Side-chain changes in a nanobody designed against Rof

The target is the transcriptional antiterminator Rof from Gammaproteobacteria.

Target sequence: MSDGEDYIPVDCGLYSHYELAIMRGWHLQVTWQDPAGLDHIELLRPRDLQTRDHAEYLIAERGDGERIEIRLDRIREAQRREEGS

Starting nanobody, numbered sequentially along the chain: QVQLQESGGGLVQPGGSLRLSCAASGSLFFIIDEGWYRQTPGNQRELVATIDDDGSTEYADSLKGRFTISRENAENTVYLQMNSLKPEDTAIYYCKYGILGRHDGGVDYWGQGTQVTVSS

Predicted starting complex, target first:
Amino acid sequence: MSDGEDYIPVDCGLYSHYELAIMRGWHLQVTWQDPAGLDHIELLRPRDLQTRDHAEYLIAERGDGERIEIRLDRIREAQRREEGS
Amino acid sequence: QVQLQESGGGLVQPGGSLRLSCAASGSLFFIIDEGWYRQTPGNQRELVATIDDDGSTEYADSLKGRFTISRENAENTVYLQMNSLKPEDTAIYYCKYGILGRHDGGVDYWGQGTQVTVSS
């Protein structure tokens, strides 16, 4: 797996804002591109950030409780949203 | 990529009120602050009010009690309520958004400005 070889870290301010979202229990509307190049827009609850294989990942939950992991450089937009908005 | 739409300016009598609006749209990461500034010909643009992402506000000292900044997060819109307007409040008012970039930290975006005229 060559995951992480083309990863460019996000700005430290943005990383810190993801940490704040986890700490505060925010819901985020996240637009992200999967490895096949398809765009997704999802309302997610961020739970953790992980570094592995030279890349950084947002660990989050979907509305049904399903766990999802998104490499930070594949996130194209992220905005705080209230649940049910 | 980010677009700002300002509205709410115009002509008003002394003692009157106006409410300015500025909506941000486009591809956004987190908005970290919003603000209003104003400018008269021949002068520097001056602070009117700011609000940060946790809701803390700051106002120019001369405007306290007359102007109120607020925001609607679901619509990415910031407001300026201006009460007890005086002729000296006549200016072009600009909104500003500070928005996180993926690789650039915070980036400031400015509106094109809206004229407020208080007749003497």

All structures and outcomes here are computed predictions, with no laboratory measurement behind them.

The first mutant, G105Y in CDR3, is strongly disfavored by the calculation relative to the starting design. Gly105 makes a backbone hydrogen bond to the target's Asp11, whereas with tyrosine the nanobody cannot be placed reliably. The loop may lack room for a ring here, or may need glycine's flexibility.

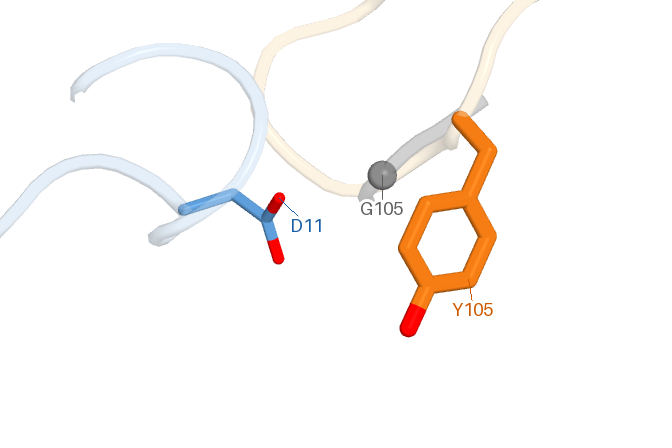
G105Y beside Asp11, with the old side chain in gray, the new one in orange and target residues in blue. Dashes in these pictures mark polar contacts in a single prediction; the discussion ignores those that don't recur across predictions.

The calculation favors G101S, also in CDR3, and this mutant becomes the incumbent. Glycine and serine both only graze the target's Asp11 and Leu14, so the contacts do not explain the gain. Serine may steady the loop while adding little bulk.

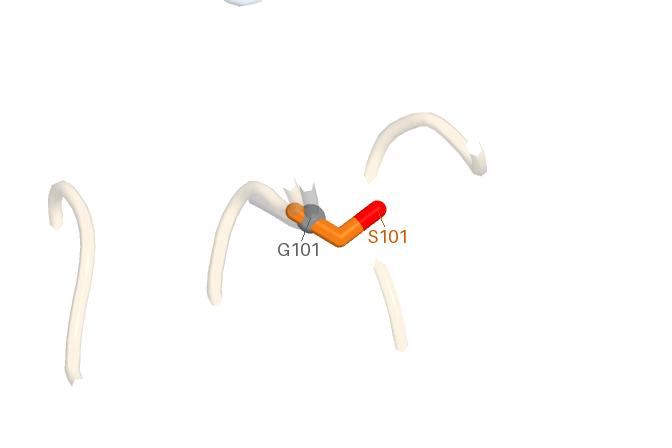
G101S, with no target residue near enough to be drawn.

At the same position, S101R is heavily disfavored. Serine's light contact with the target's Asp11 and Leu14 gives way to a complex with no dependable arrangement. Although arginine could in principle pair with an aspartate, its length may be hard to accommodate here.

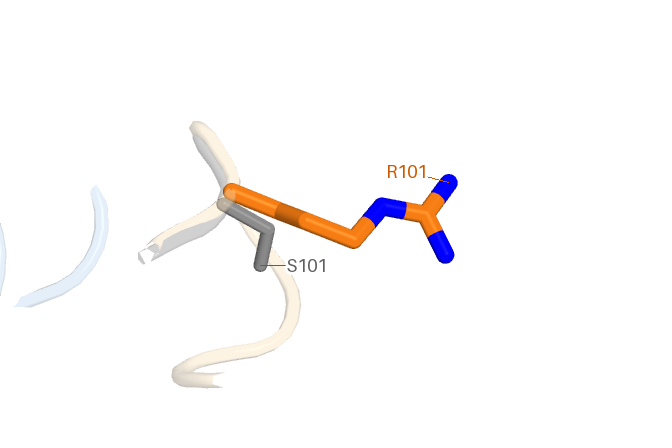
S101R, with no target residue within drawing range.

S27N, in CDR1, is disfavored by a wide margin. Ser27 only brushes the target's Glu77, yet with asparagine the binding mode becomes uncertain. So faint a contact cannot account for this, and the change may instead disturb the shape of the loop.

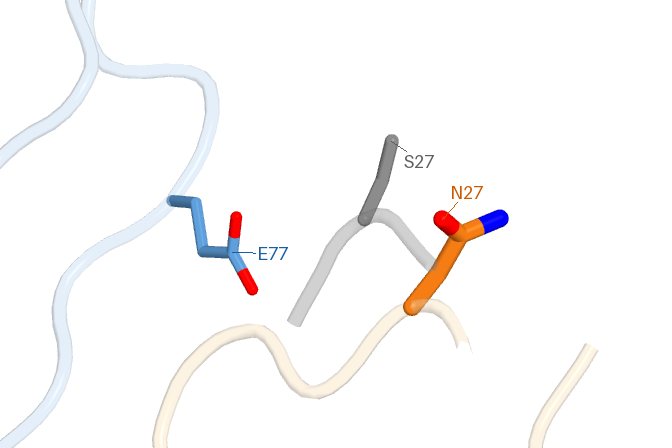
S27N next to the target's Glu77.

The calculation strongly disfavors F30N. In CDR1, Phe30 nestles among the target's Leu14, His17, Tyr18, Leu28, Ala78 and Gln79, and forms a backbone-to-backbone hydrogen bond with Ala78. Asparagine yields no trustworthy complex, probably because a small polar amide cannot replace an aromatic ring on this largely hydrophobic surface.

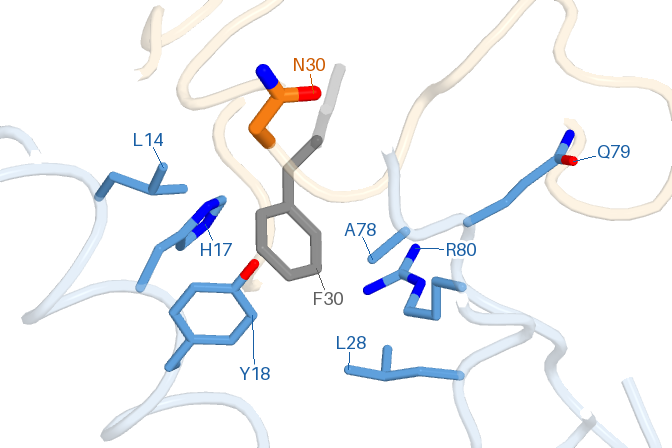
F30N among the target's Leu14, His17, Tyr18, Leu28, Ala78, Gln79 and Arg80.

G105S is disfavored as well. Serine keeps the backbone hydrogen bond to the target's Asp11, but the nanobody's His103 no longer rests against the target's Ile8. Taken with the tyrosine result, this suggests that even a small side chain at position 105 perturbs the loop.

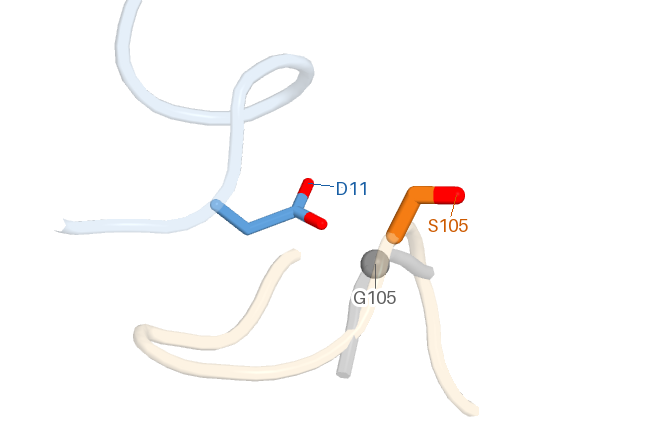
G105S beside the target's Asp11.

D53E, in CDR2, is favored and joins Ser101 in the incumbent. Before the change, Asp53 makes only glancing contact with the target's His17 and Arg80. Glutamate hydrogen-bonds to His17 and lies against both that residue and the target's Trp26. The extra methylene apparently gives the same charge a better reach and adds some nonpolar contact.

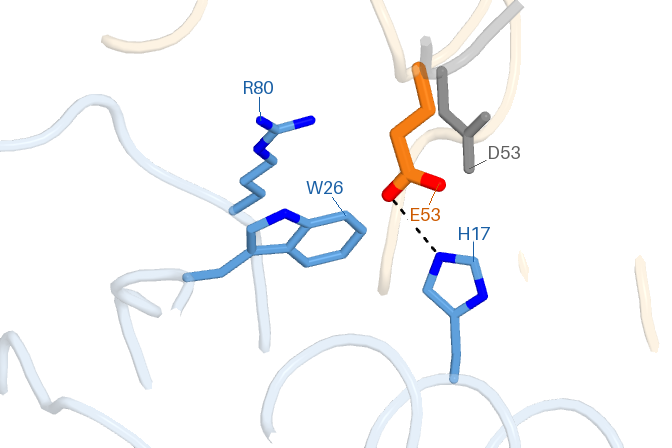
D53E with the target's His17, Trp26 and Arg80.

F30P is sharply disfavored, and the prediction finds no convincing position for the nanobody. Proline removes the ring that sits against the target's Leu14, His17, Tyr18, Leu28 and Ala78. It also constrains the backbone and lacks an amide hydrogen, which could upset the pairing with Ala78. The missing ring, shared with F30N, is the simplest explanation for both results.

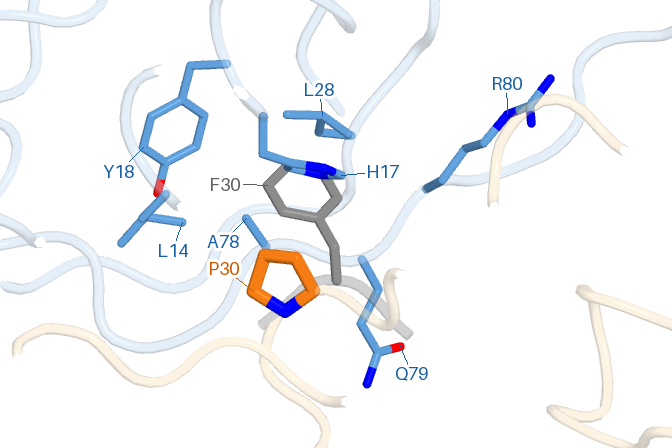
F30P facing the target's Leu14, His17, Tyr18, Leu28, Ala78, Gln79 and Arg80.

The double mutant D54T with R102M is disfavored. In CDR2, Asp54 forms salt bridges with the target's Arg24 and Arg80, whereas neutral threonine merely skims Arg80. In CDR3, methionine retains Arg102's contact with the target's Val10 and its backbone pairing with Asp11. It rests against the target's Asp73 but gives up the hydrogen bonds to the backbone of Asp73 and Ile75. Hydrogen bonds from the nanobody's Leu28 and framework Asn76, to the target's Ala78 and Gln79 respectively, also disappear. The lost charge pairing is a plausible cause, but the two changes cannot be separated.

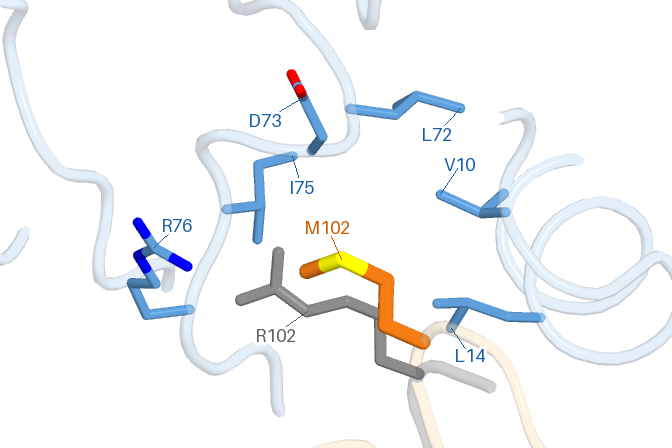
R102M near the target's Val10, Leu14, Leu72, Asp73, Ile75 and Arg76.

Two CDR1 changes, G26K and F29M, are together strongly disfavored. Gly26 lightly touches the target's Glu77, and lysine finds no lasting partner despite its complementary charge. Phe29 lies across the target's Leu14, Ile75, Arg76, Glu77 and Ala78. Methionine no longer packs against Arg76 or Ala78, though it pairs with the Ala78 backbone. The nanobody's Leu28 loses its own bond to Ala78 and its packing against the target's Gln79, while it and Ile31 form backbone hydrogen bonds to Gln79. The nanobody's Phe30 also leaves the target's Leu28. The loop seems to slip along the target's strand, and either change could be responsible.

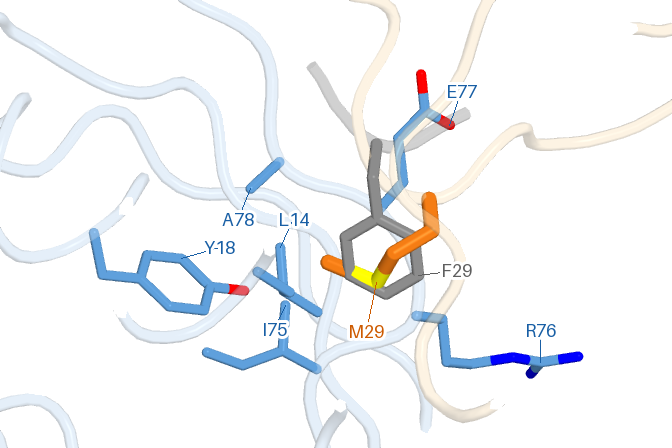
F29M against the target's Leu14, Tyr18, Ile75, Arg76, Glu77 and Ala78.

G26R combined with F29W is also far less favored than the incumbent. No reliable complex emerges to replace Gly26's faint contact with the target's Glu77 or Phe29's broad packing. Tryptophan may be too large for the site, or the loop may depend on glycine at position 26.

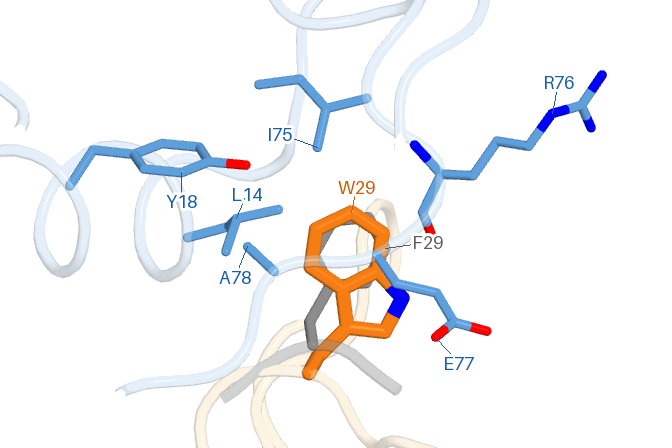
F29W with the target's Leu14, Tyr18, Ile75, Arg76, Glu77 and Ala78.

The calculation is indifferent to R102L, so the incumbent keeps arginine. Leucine preserves the contact with the target's Val10 and the backbone pairing with Asp11, while dropping the hydrogen bonds to the backbone of Asp73 and Ile75. Those bonds thus appear dispensable, which points toward D54T in the earlier double mutant without proving it responsible.

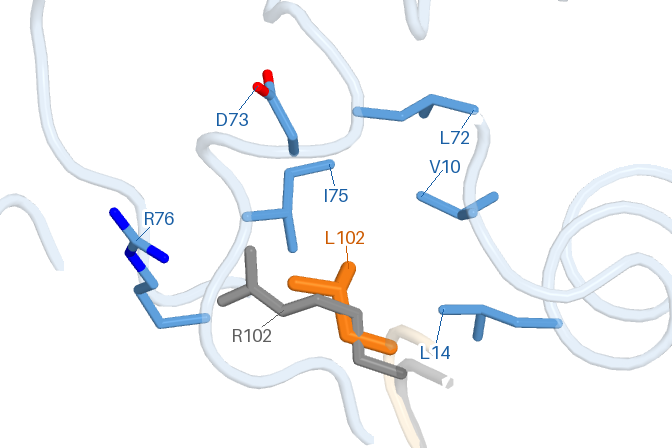
R102L near the target's Val10, Leu14, Leu72, Asp73, Ile75 and Arg76.

F29Y is disfavored by the calculation. Tyrosine stays against the target's Leu14, Ile75 and Arg76 and adds a hydrogen bond to the Ile75 backbone, but loses phenylalanine's packing with Glu77 and Ala78. The nanobody's Leu28 also stops packing against the target's Gln79. Accommodating the hydroxyl seems to shift the ring, at a cost the new bond does not repay.

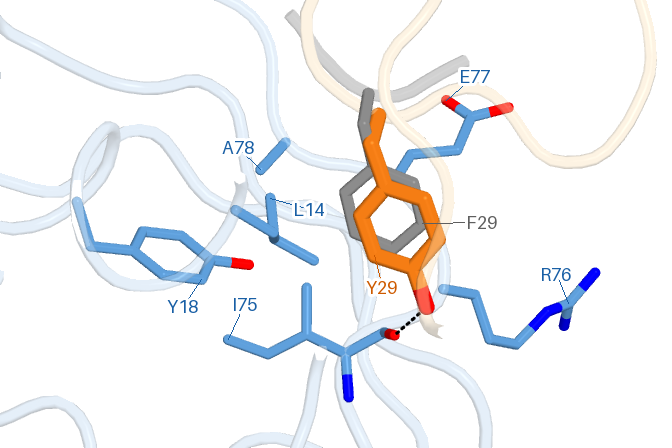
F29Y against the target's Leu14, Tyr18, Ile75, Arg76, Glu77 and Ala78.

For S101M, the calculation is strongly unfavorable. Like serine, methionine hardly meets the target's Asp11 and Leu14, and the nanobody's Arg102 even gains contact with Leu14. The contacts leave the drop unexplained, but the similar outcome with arginine suggests that long side chains suit position 101 poorly.

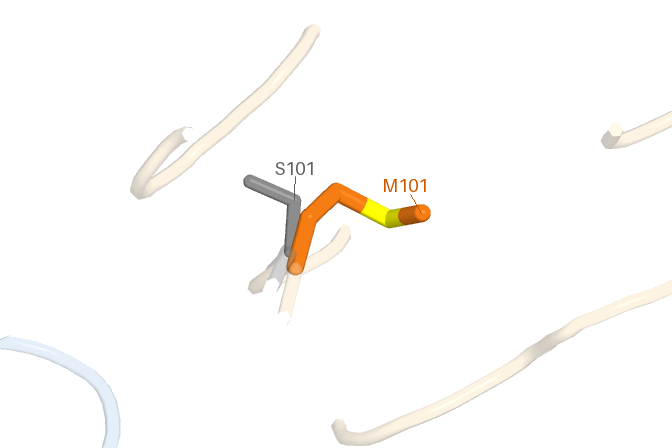
S101M, with no target residue close enough to appear.

The pairing of I32L in CDR1 with H103L in CDR3 is favored, and both changes enter the incumbent. At position 32, either residue only grazes the target's His17. His103 rests against the target's Ile8, whereas leucine makes light contact from Ile8 through Asp11. The nanobody's Arg102 also loses its hydrogen bond to the backbone of the target's Asp73. These contacts offer no clear reason for the gain, and neither change can take the credit alone.

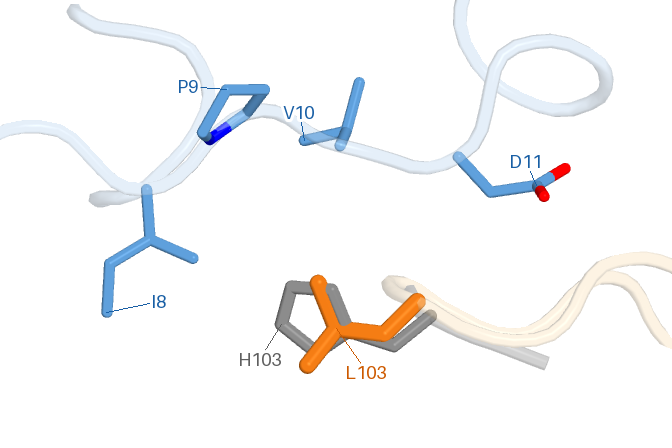
H103L along the target's Ile8, Pro9, Val10 and Asp11.

L103H with D104R is neither favored nor disfavored, and is not carried forward. The restored histidine replaces leucine's light contacts by lying against the target's Ile8 and hydrogen-bonding to the Pro9 backbone. The nanobody's Arg102 again bonds to the backbone of the target's Asp73 and Ile75. Position 104 stays at the fringe of the target's Asp11 despite the reversed charge. Unless the two changes offset each other, the added bonds count for little.

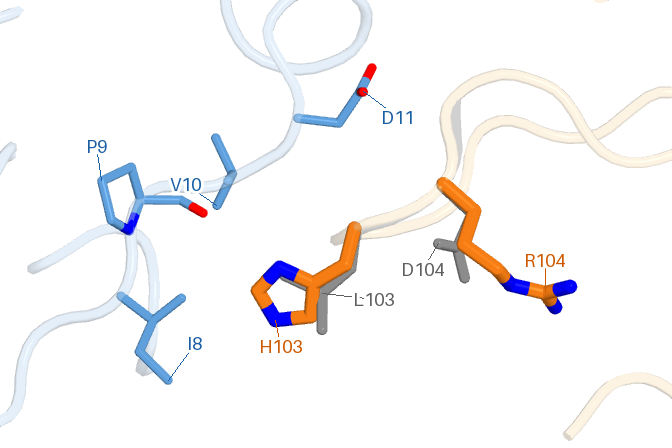
L103H and D104R beside the target's Ile8, Pro9, Val10 and Asp11.

S27D together with E53N is heavily disfavored and leaves the nanobody without a well-defined position. Ser27 lightly touches the target's Arg76 and Glu77, so aspartate would bring a negative charge near both. Asparagine lacks the length and charge of Glu53, which engages the target's His17 and Trp26. Either change could matter, although S27N shows that altering position 27 alone can have an effect this large.

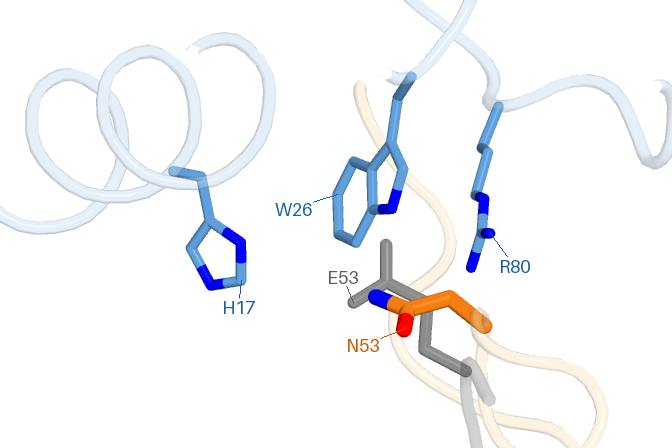
E53N with the target's His17, Trp26 and Arg80.

D104H makes essentially no difference to the calculation, and the incumbent stands. Aspartate and histidine are both only marginally in contact with the target's Asp11, consistent with a peripheral position that tolerates varied chemistry.

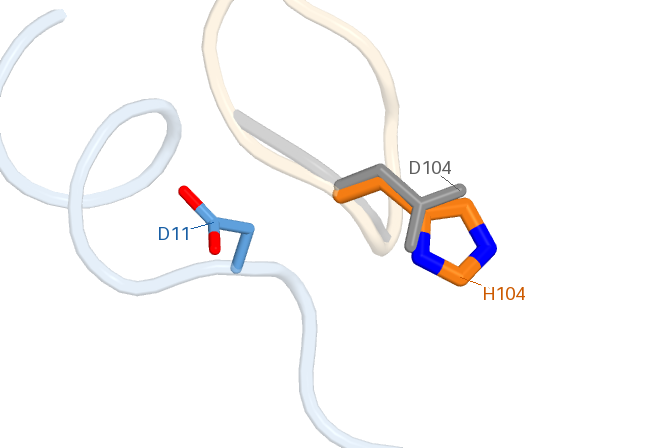
D104H near the target's Asp11.

The best design overall carries I32L, D53E, G101S and H103L. The calculation favors it far above the starting nanobody, although its predicted interface is only moderately confident.

Final sequence: QVQLQESGGGLVQPGGSLRLSCAASGSLFFILDEGWYRQTPGNQRELVATIDEDGSTEYADSLKGRFTISRENAENTVYLQMNSLKPEDTAIYYCKYGILSRLDGGVDYWGQGTQVTVSS

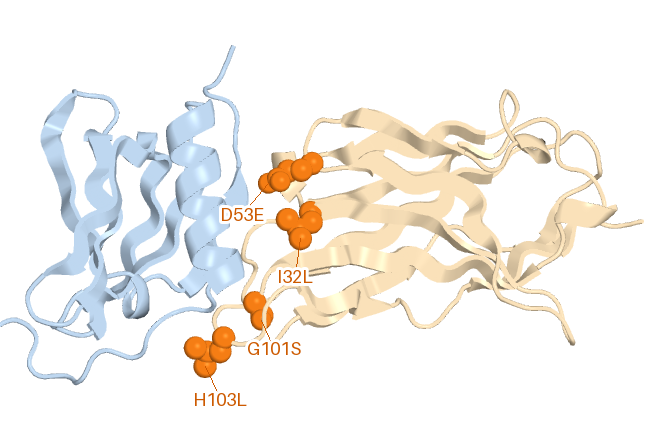
The final complex, with the target in pale blue, the nanobody in pale orange and the side chains that differ from the start as orange spheres.

Against Rof, the predictions favor a binder whose CDR1 sets two phenylalanines around the target's Leu14. Phe29 covers the target's Ile75 through Ala78, while Phe30 meets His17, Tyr18, Trp26 and Leu28. The nanobody's Leu28 and Phe30 pair with the backbone of the target's Ala78, and framework Asn76 hydrogen-bonds to its Gln79. In CDR2, the preference is for glutamate at 53, long enough to engage the target's His17 and Trp26, and probably for an acid at 54 facing the target's Arg80.

In CDR3, Leu100 lies against the target's Leu14 and His17, and the backbones of residues 102 and 105 hold its Asp11. The predictions favor serine at 101 and glycine at 105, accept arginine or leucine at 102, and seem tolerant at 104. They weigh against replacing either phenylalanine, placing a long side chain at 101, or adding one at 105. Gly26 and Ser27 also look best left alone despite their faint contacts, though the evidence for Gly26 comes only from double mutants.